# Substitutions in a nanobody designed against an RTX toxin-activating lysine-acyltransferase

The target is the RTX toxin-activating lysine-acyltransferase from Rhodobacterales.

Target sequence: MHEPGHFADRAARHFAALRQRDRGGSDPKPPFPDGWFDLDAGLYADFGAMFYLAALVPFHAGRSLAAATSTFEPALRLGQYHIFRSDGFPRAFVSWAGLSPEVERRLALKRTPLRAEEWNGGPSVWLIDFVAPFGHMREIVPRLTENPALRRLRALWLTEGSDSYRIIEWTRAAAGGRVDERVFSPARFARHLDES

Starting nanobody, numbered sequentially along the chain: DVQLVESGGGLVHPGGSLRLSCAASGRTDSLYVTGWFRQAPGKDREFVAAIRGSNGRPYYADSVQGRFTISRDNDKNSVYLQMNSLKPEDTAVYYCAAASLGTTFRYDQLWQYWGRGTQVTVSS

Co-folded model of the target and the binder:
């Protein structure tokens, strides 16, 4: 694709104007993240793969586009995701965030959405989206825990149509050792955080 | 295992340019990301730039955005950092680093493999 023509120039000016209005006073902020206009075809293809795979899983298929975008886009922009492929076709994806102690407690106890700046606010790694419509869910965690620098991994485990949920924590007890899994209720997890 | 060897450091005047190289060897096909951190005397090690293994997409710290360019040569298993418009504040030991899945760029504790570092000094 060569440089965009008349429509693309008008679109670029429109988004520039929105960035100016979103900032207050003499230094208004844009209404969307920095770098919005620097996405390339490869990044959009990954975005598309995420939505395609999510549409095949009932929990994700029931989400609004806005809700799904709010977790897919930060992961894409930060490079904190991976799409598992076979024969060039997307089969599953995972995304993760590095959370601060305050934010991980909030996520675990209140399940409120992460703001974009919170995705890389601390060293505590949480799986955010893990989507495996073709049955490969059990392969994702071992792939992440092969990295010995990743000493601990956490996730929310939600059941569609239910308010009950759990926190799952995976830890490696020693180098080359097995990955241990612990499951917490929200209340037990809060005490677990206070003890650490 | 993966080994990383940096080269290209040196002394340069403000406004000048340097190109750092990081040669990777070993089981590099499992790497999710390769990149650069730097550490100035008396300061914490900080993220500079990274390039994602699967699609070649670059990521930069705000302090170097627009001045530094990271790139990859798959034939040579090498990653490069082109540093332009250098400032005295860029003076540091620069470390090549790499990680498999699950790392975040900001936190060096989540990166798996490290080079020994190369000194970059920007002074008049």
């Amino acid at each position: 694709m060569h440089e965009p023509g008349h429509f693309a120039d008008r679109a670029a000016r429109h988004f520039a104007a929105l960035r100016q209005r979103d900032r207050g006073g003499s230094d208004p902020k844009p209404p969307f993240p920095d770098g919005w206009f620097d996405l390339d075809a490869g990044l959009y293809a990954d975005f598309g793969a995420m939505f395609y795979l999510a549409a095949l899983v009932p929990f994700h298929a029931g989400r609004s586009l806005a809700a799904a975008t709010s977790t897919f886009e930060p992961a894409l922009r930060l490079g904190q995701y991976h799409i598992f492929r076979s024969d060039g076709f997307p089969r599953a994806f995972v995304s993760w965030a590095g959370l601060s102690p305050e934010v991980e407690r909030r996520l675990a106890l209140k399940r409120t959405p992460l703001r974009a700046e919170e995705w890389n606010g601390g060293p505590s790694v949480w799986l955010i989206d893990f989507v495996a419509p073709f049955g490969h869910m059990r392969e994702i965690v071992p792939r992440l825990t092969e990295n010995p620098a990743l000493r601990r991994l956490r996730a929310l485990w939600l059941t569609e149509g239910s308010d009950s949920y759990r926190i799952i924590e995976w830890t490696r007890a020693a180098a080359g050792g097995r990955v241990d899994e612990r499951v917490f209720s929200p209340a037990r997890f809060a005490r677990h955080l206070d003890e650490s | 295992d993966v080994q990383l060897v940096e080269s290209g450091g040196g002394l340069v005047h403000p406004g000048g340019s340097l190109r750092l190289s990081c040669a990777a060897s070993g089981r590099t096909d499992s790497l999710y990301v390769t990149g650069w951190f730097r550490q100035a005397p008396g300061k914490d090690r900080e993220f500079v730039a990274a390039i994602r293994g699967s699609n070649g997409r670059p990521y930069y710290a705000d302090s170097v955005q627009g001045r530094f360019t990271i790139s990859r040569d798959n034939d040579k298993n090498s990653v490069y950092l082109q540093m332009n418009s250098l400032k005295p504040e860029d003076t540091a030991v620069y470390y090549c680093a790499a990680a498999s899945l699950g790392t975040t760029f900001r936190y060096d504790q989540l990166w798996q493999y490290w080079g020994r570092g190369t000194q970059v000094t920007v002074s008049s």

All structures and outcomes here are computational predictions, and binding has not been measured.

## Trial 1: Y107->L

Y107->L in CDR3 sends computed binding sharply down. The tyrosine lies against the target's N120–P123 loop and hydrogen-bonds to its backbone at G121 and G122. Leucine has neither ring nor hydroxyl, which may explain why the variant cannot be placed reliably.

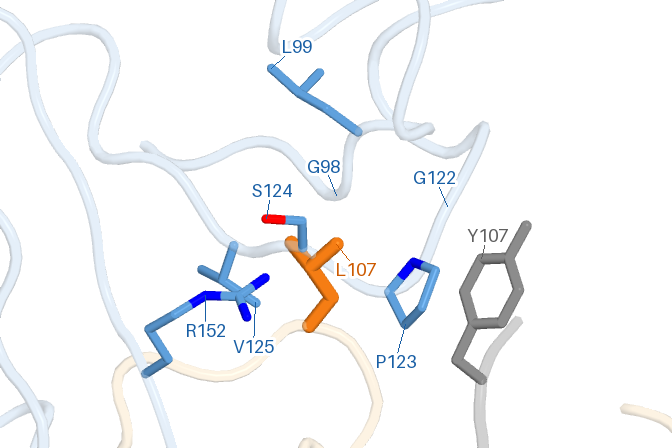
Y107->L, overlaid on the earlier pose, with the old side chain gray, the new one orange and target residues, including G122, P123 and V125, blue. Here and below, any dashes link polar atoms that lie close in one sampled model; the text goes by what most predictions agree on, which may be fewer bonds.

## Trial 2: S100->D

S100->D in CDR3 is far inferior by the score. Serine only grazes target N147, yet with aspartate the binding mode becomes uncertain. That slight contact explains little; the site may not accommodate added bulk or charge.

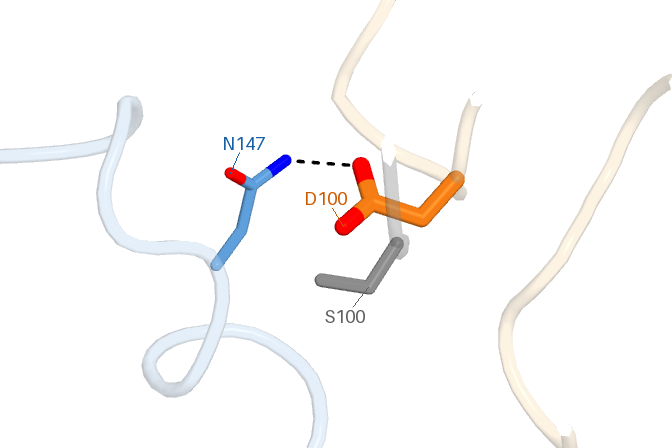
S100->D beside target N147.

## Trial 3: Y107->G

With Y107->G, computed binding falls steeply. Glycine removes the side chain that rests on the target's N120–P123 loop, and no dependable pose emerges. As with leucine, an anchor appears to be lost.

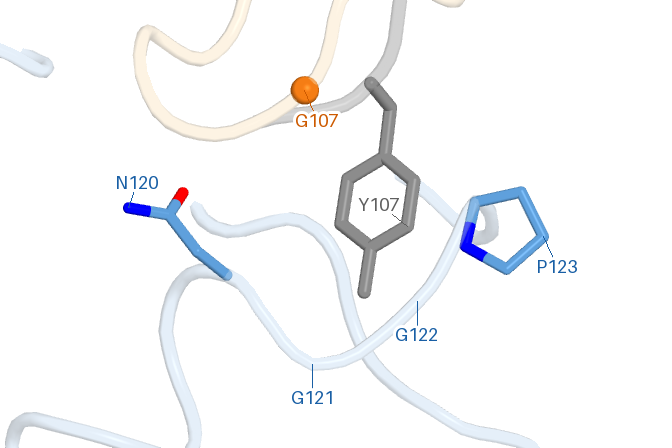
Y107->G with target N120, G121, G122 and P123.

## Trial 4: L101->P

L101->P in CDR3 scores far below the starting design. Leucine packs against target H82 and L144, whereas the proline variant has no trustworthy placement. Proline's shorter reach, constrained backbone and missing amide hydrogen could all contribute.

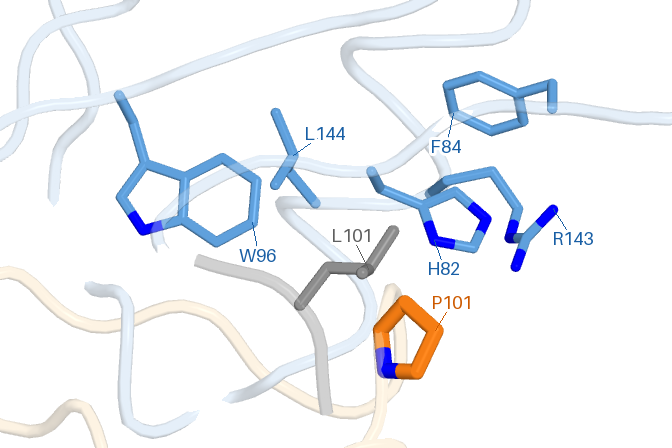
L101->P, overlaid on the earlier pose, near target H82, W96 and L144.

## Trial 5: L31->D + S100->G

L31->D + S100->G raises computed binding and becomes the best design so far. In CDR1, L31 has no stable target contact, while D31 touches target H82 and forms a salt bridge with R143. G100, like serine, only brushes target N147. Binder Y32 loses contacts with target G79 and W96, and binder R52 its packing against Y81. Charge pairing or glycine's backbone freedom could outweigh these losses, but the trial cannot separate them.

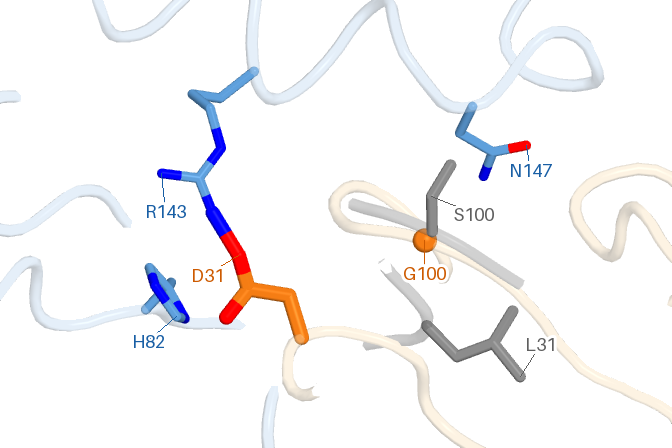
L31->D + S100->G near target H82, R143 and N147, with the old binder overlaid on the new pose.

## Trial 6: F105->Y

F105->Y in CDR3 leaves computed binding about level and is not kept. Phenylalanine skims target L78 and G79. Tyrosine settles against L78, but the backbone of binder L110 loses a hydrogen bond to target N147, so the changes may cancel.

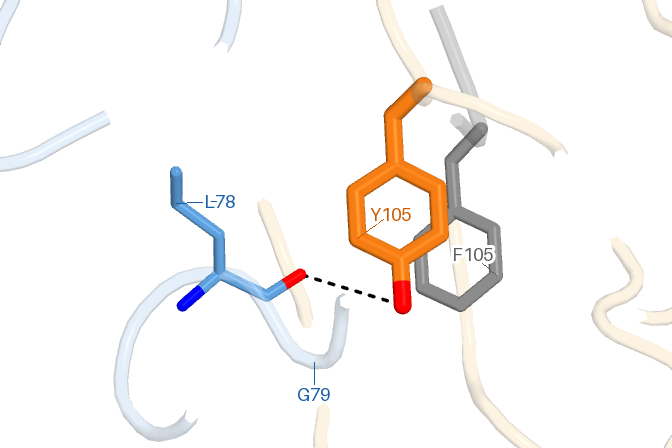
F105->Y beside target L78 and G79.

## Trial 7: Y59->W

Y59->W in CDR2 is roughly equivalent by the score, so tyrosine stays. Tryptophan preserves the packing against target L78 and G79 and adds a hydrogen bond to the R77 backbone. Binder R57 gains a salt bridge with target D46, and binder F105 packs against L78. These additions bring no clear benefit, suggesting that either aromatic side chain suffices.

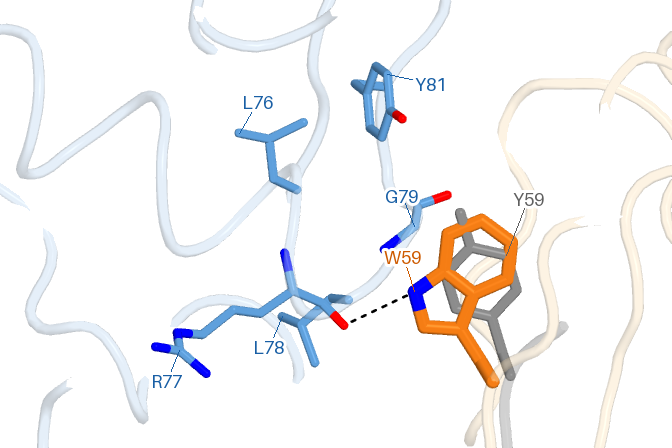
Y59->W near target R77, L78 and G79.

## Trial 8: Q112->G

Q112->G in CDR3 is superior by the score and is carried forward. Glutamine rests on target P148, while glycine only lightly meets N147–A149. Binder Q109 and Y113 now pack against target P123 and P148, respectively. Removing the side chain may let these neighbours settle onto the proline rings.

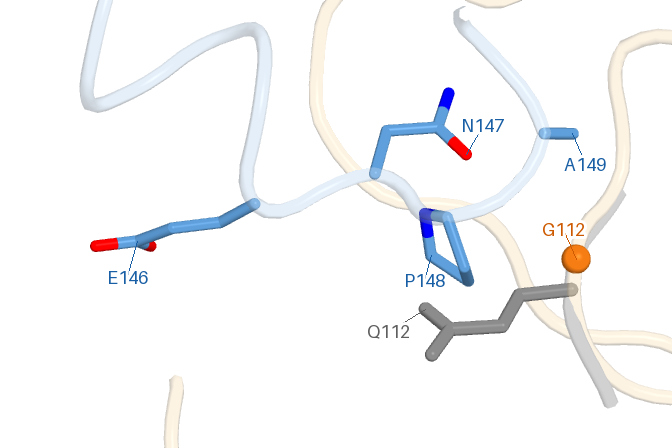
Q112->G with target E146, N147, P148 and A149.

## Trial 9: R52->Y + R106->Y

Computed binding goes down with R52->Y + R106->Y. In CDR2, Y52 keeps arginine's hydrogen bond to the target G79 backbone and adds packing there. In CDR3, Y106 still touches target N120 but no longer bonds to its backbone. Binder D31 also loses a hydrogen bond to target H82, and binder R57 a salt bridge with D40. These polar losses may explain the decline, though neither substitution is isolated.

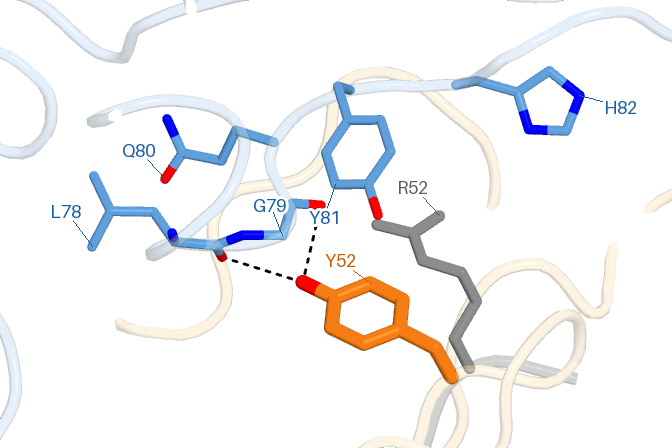
R52->Y near target G79, Q80 and Y81.

## Trial 10: L110->V

L110->V in CDR3 is far inferior to the best design so far by the score. The residue's backbone still bonds to target N147, but its packing against V125 disappears, as does that of binder Q109 against target P123. Valine is hydrophobic but probably too short.

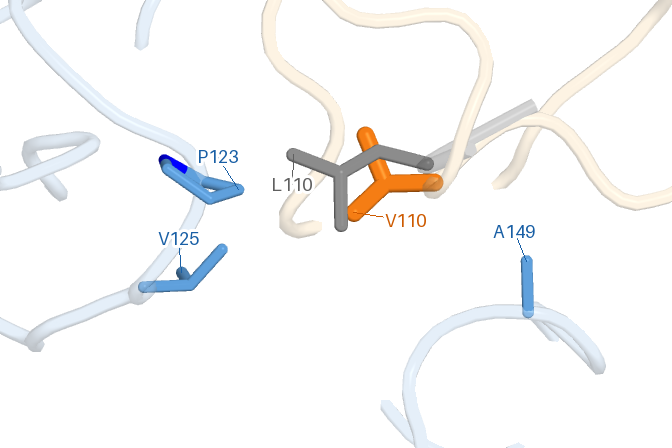
L110->V with target P123, V125 and A149.

## Trial 11: Y59->E

Y59->E greatly lowers computed binding. Tyrosine covers target L78 and G79, whereas glutamate finds no lasting contact, and binder R106 loses its hydrogen bond to the target N120 backbone. A flexible, charged side chain seems a poor replacement for a flat ring here.

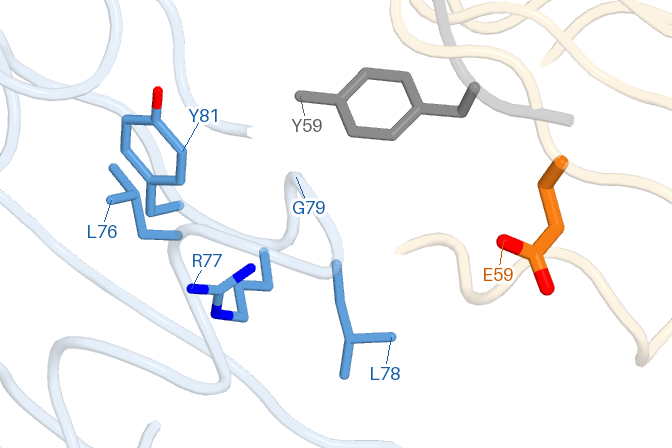
Y59->E near target L78, G79 and Y81.

## Trial 12: D31->S + L110->K

D31->S + L110->K produces a large drop in computed binding. S31 still touches target H82 but loses the hydrogen bond to it, and the salt bridge with R143 gives way to a hydrogen bond. K110 retains packing against target V125 and adds packing and a hydrogen bond at P123, but loses its backbone bond to N147. Binder Y107 and Q109 lose packing against target G121 and P123, respectively. A charge beside nonpolar V125 may be costly, although either substitution could be responsible.

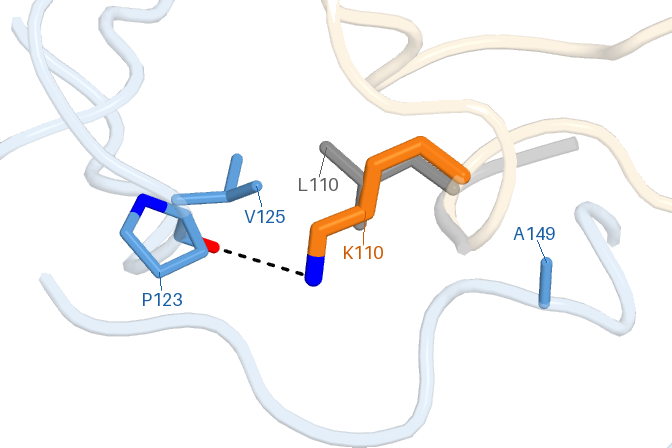
L110->K with target P123, V125 and A149.

## Trial 13: T104->V

Computed binding goes up with T104->V in CDR3, which joins the best design so far. Threonine packs against target Q80 and hydrogen-bonds to N120; valine packs against both. The backbone of binder G100 also gains a hydrogen bond to target N147. Valine swaps a hydroxyl for a methyl at similar size, so this site appears to favor nonpolar packing.

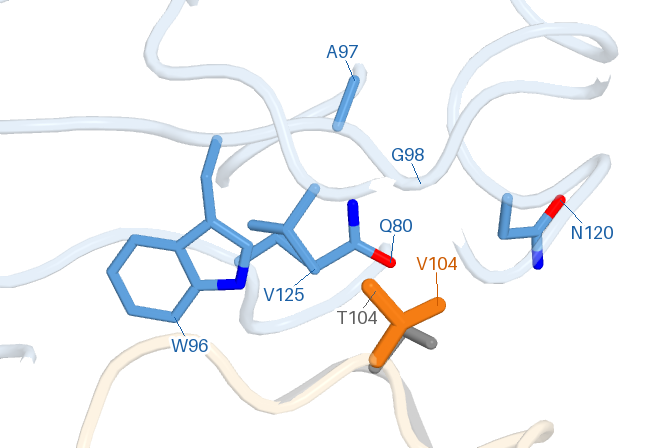
T104->V among target Q80, W96, N120 and V125.

## Trial 14: Y59->Q

By the score, Y59->Q is far inferior. Glutamine hydrogen-bonds to the target R77 backbone but gives up the packing against L78 and G79. Binder G100 loses its bond to target N147, and binder Y107 its packing against G121. Since neutral glutamine suffers as glutamate does, the missing ring is the likelier cause than charge.

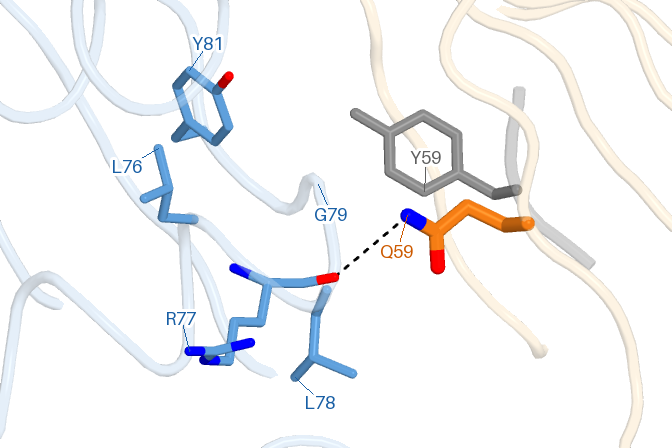
Y59->Q near target R77, L78 and G79.

## Trial 15: R52->L + V104->S

R52->L + V104->S lowers computed binding. L52 trades arginine's hydrogen bond to the target G79 backbone for packing against Y81. S104 hydrogen-bonds to target Q80 and N120 in place of valine's packing. New contacts from binder N55, Y59 and F105 to target D46, L76 and L78, respectively, do not compensate. The result fits a nonpolar preference at position 104, but losing R52 may also matter.

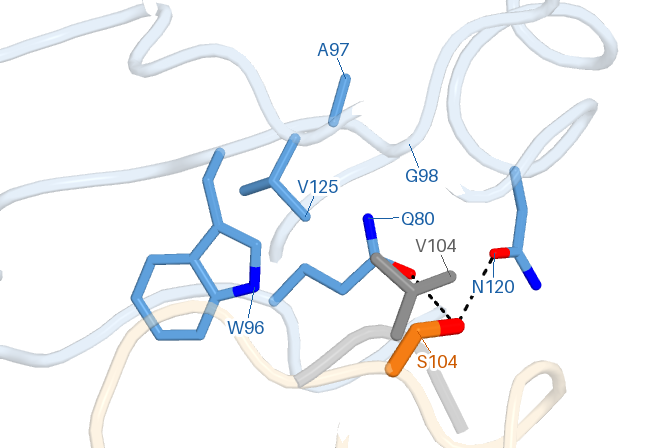
V104->S among target Q80, W96 and N120.

## Trial 16: S30->D + Y107->R

S30->D + Y107->R is inferior by a wide margin in the score. Position 30 in CDR1 makes no persistent target contact in either form. R107 keeps only a hydrogen bond to the target G121 backbone and packing against G122, while binder G100, R106 and Q109 lose contacts too. Given trials 1 and 3, removing the tyrosine is the probable cause, though it is not isolated here.

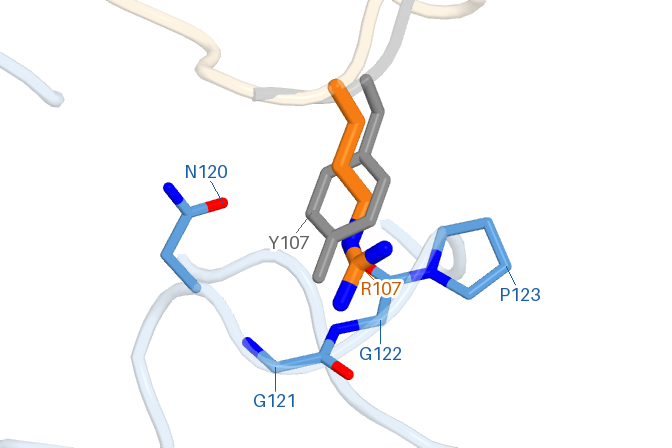
Y107->R against the target's N120–P123 loop.

## Trial 17: D31->G

D31->G leaves computed binding essentially unchanged and is not adopted. In the best design so far, D31 only grazes target H82, without its earlier salt bridge; glycine brushes H82 and R143. Aspartate seems dispensable at this stage, which does not settle its role in trial 5.

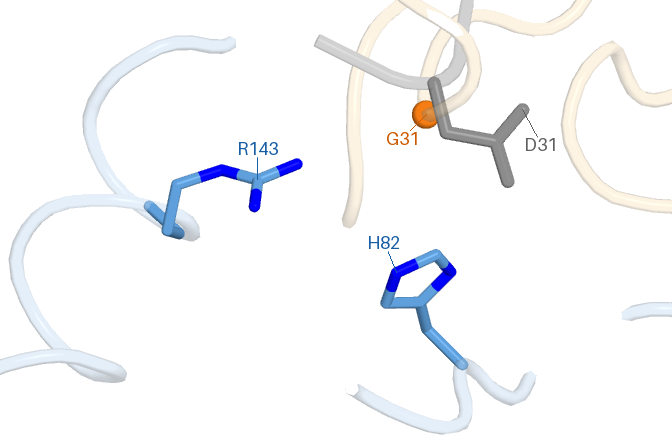
D31->G near target H82 and R143.

## Final design

The overall best design, from trial 13, carries L31->D + S100->G + T104->V + Q112->G and is far superior to the start by the score. Its interface is predicted with confidence.

Final sequence: DVQLVESGGGLVHPGGSLRLSCAASGRTDSDYVTGWFRQAPGKDREFVAAIRGSNGRPYYADSVQGRFTISRDNDKNSVYLQMNSLKPEDTAVYYCAAAGLGTVFRYDQLWGYWGRGTQVTVSS

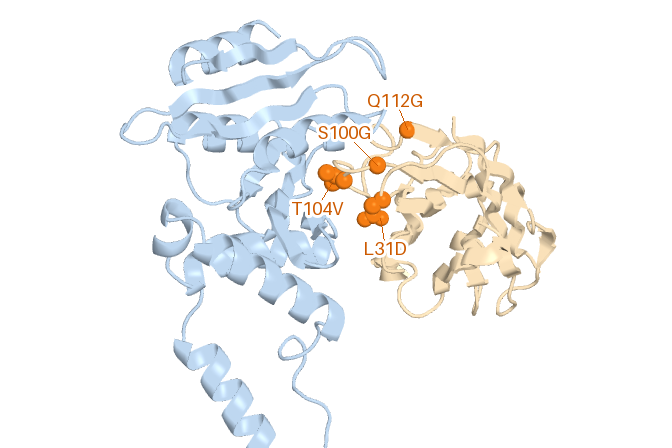
The final complex, with the target pale blue, the binder pale orange and side chains that differ from the start as orange spheres.

## What the target wants from a binder

The predictions favor an interface led by CDR3 and supported by CDR2. Binder position 107 favors tyrosine, which both packs against and hydrogen-bonds to the target's N120–P123 loop. Position 59 calls for an aromatic ring, tyrosine or tryptophan, over target L78 and G79. Leucine suits position 101, against target H82, W96 and L144, and position 110, against target V125.

Computed binding also benefits from nonpolar valine at 104 and glycine at 112. Glycine at 100 and the arginines at 52 and 106, which bond to the target backbone, appear worth keeping, though only paired substitutions support this. Position 31 accepts aspartate or glycine.

The predictions argue against removing the ring at 59 or 107, placing aspartate at 100 or proline at 101, and shortening L110; lysine at 110 is also suspect. Added hydrogen bonds do not reliably improve computed binding, especially where they replace close packing.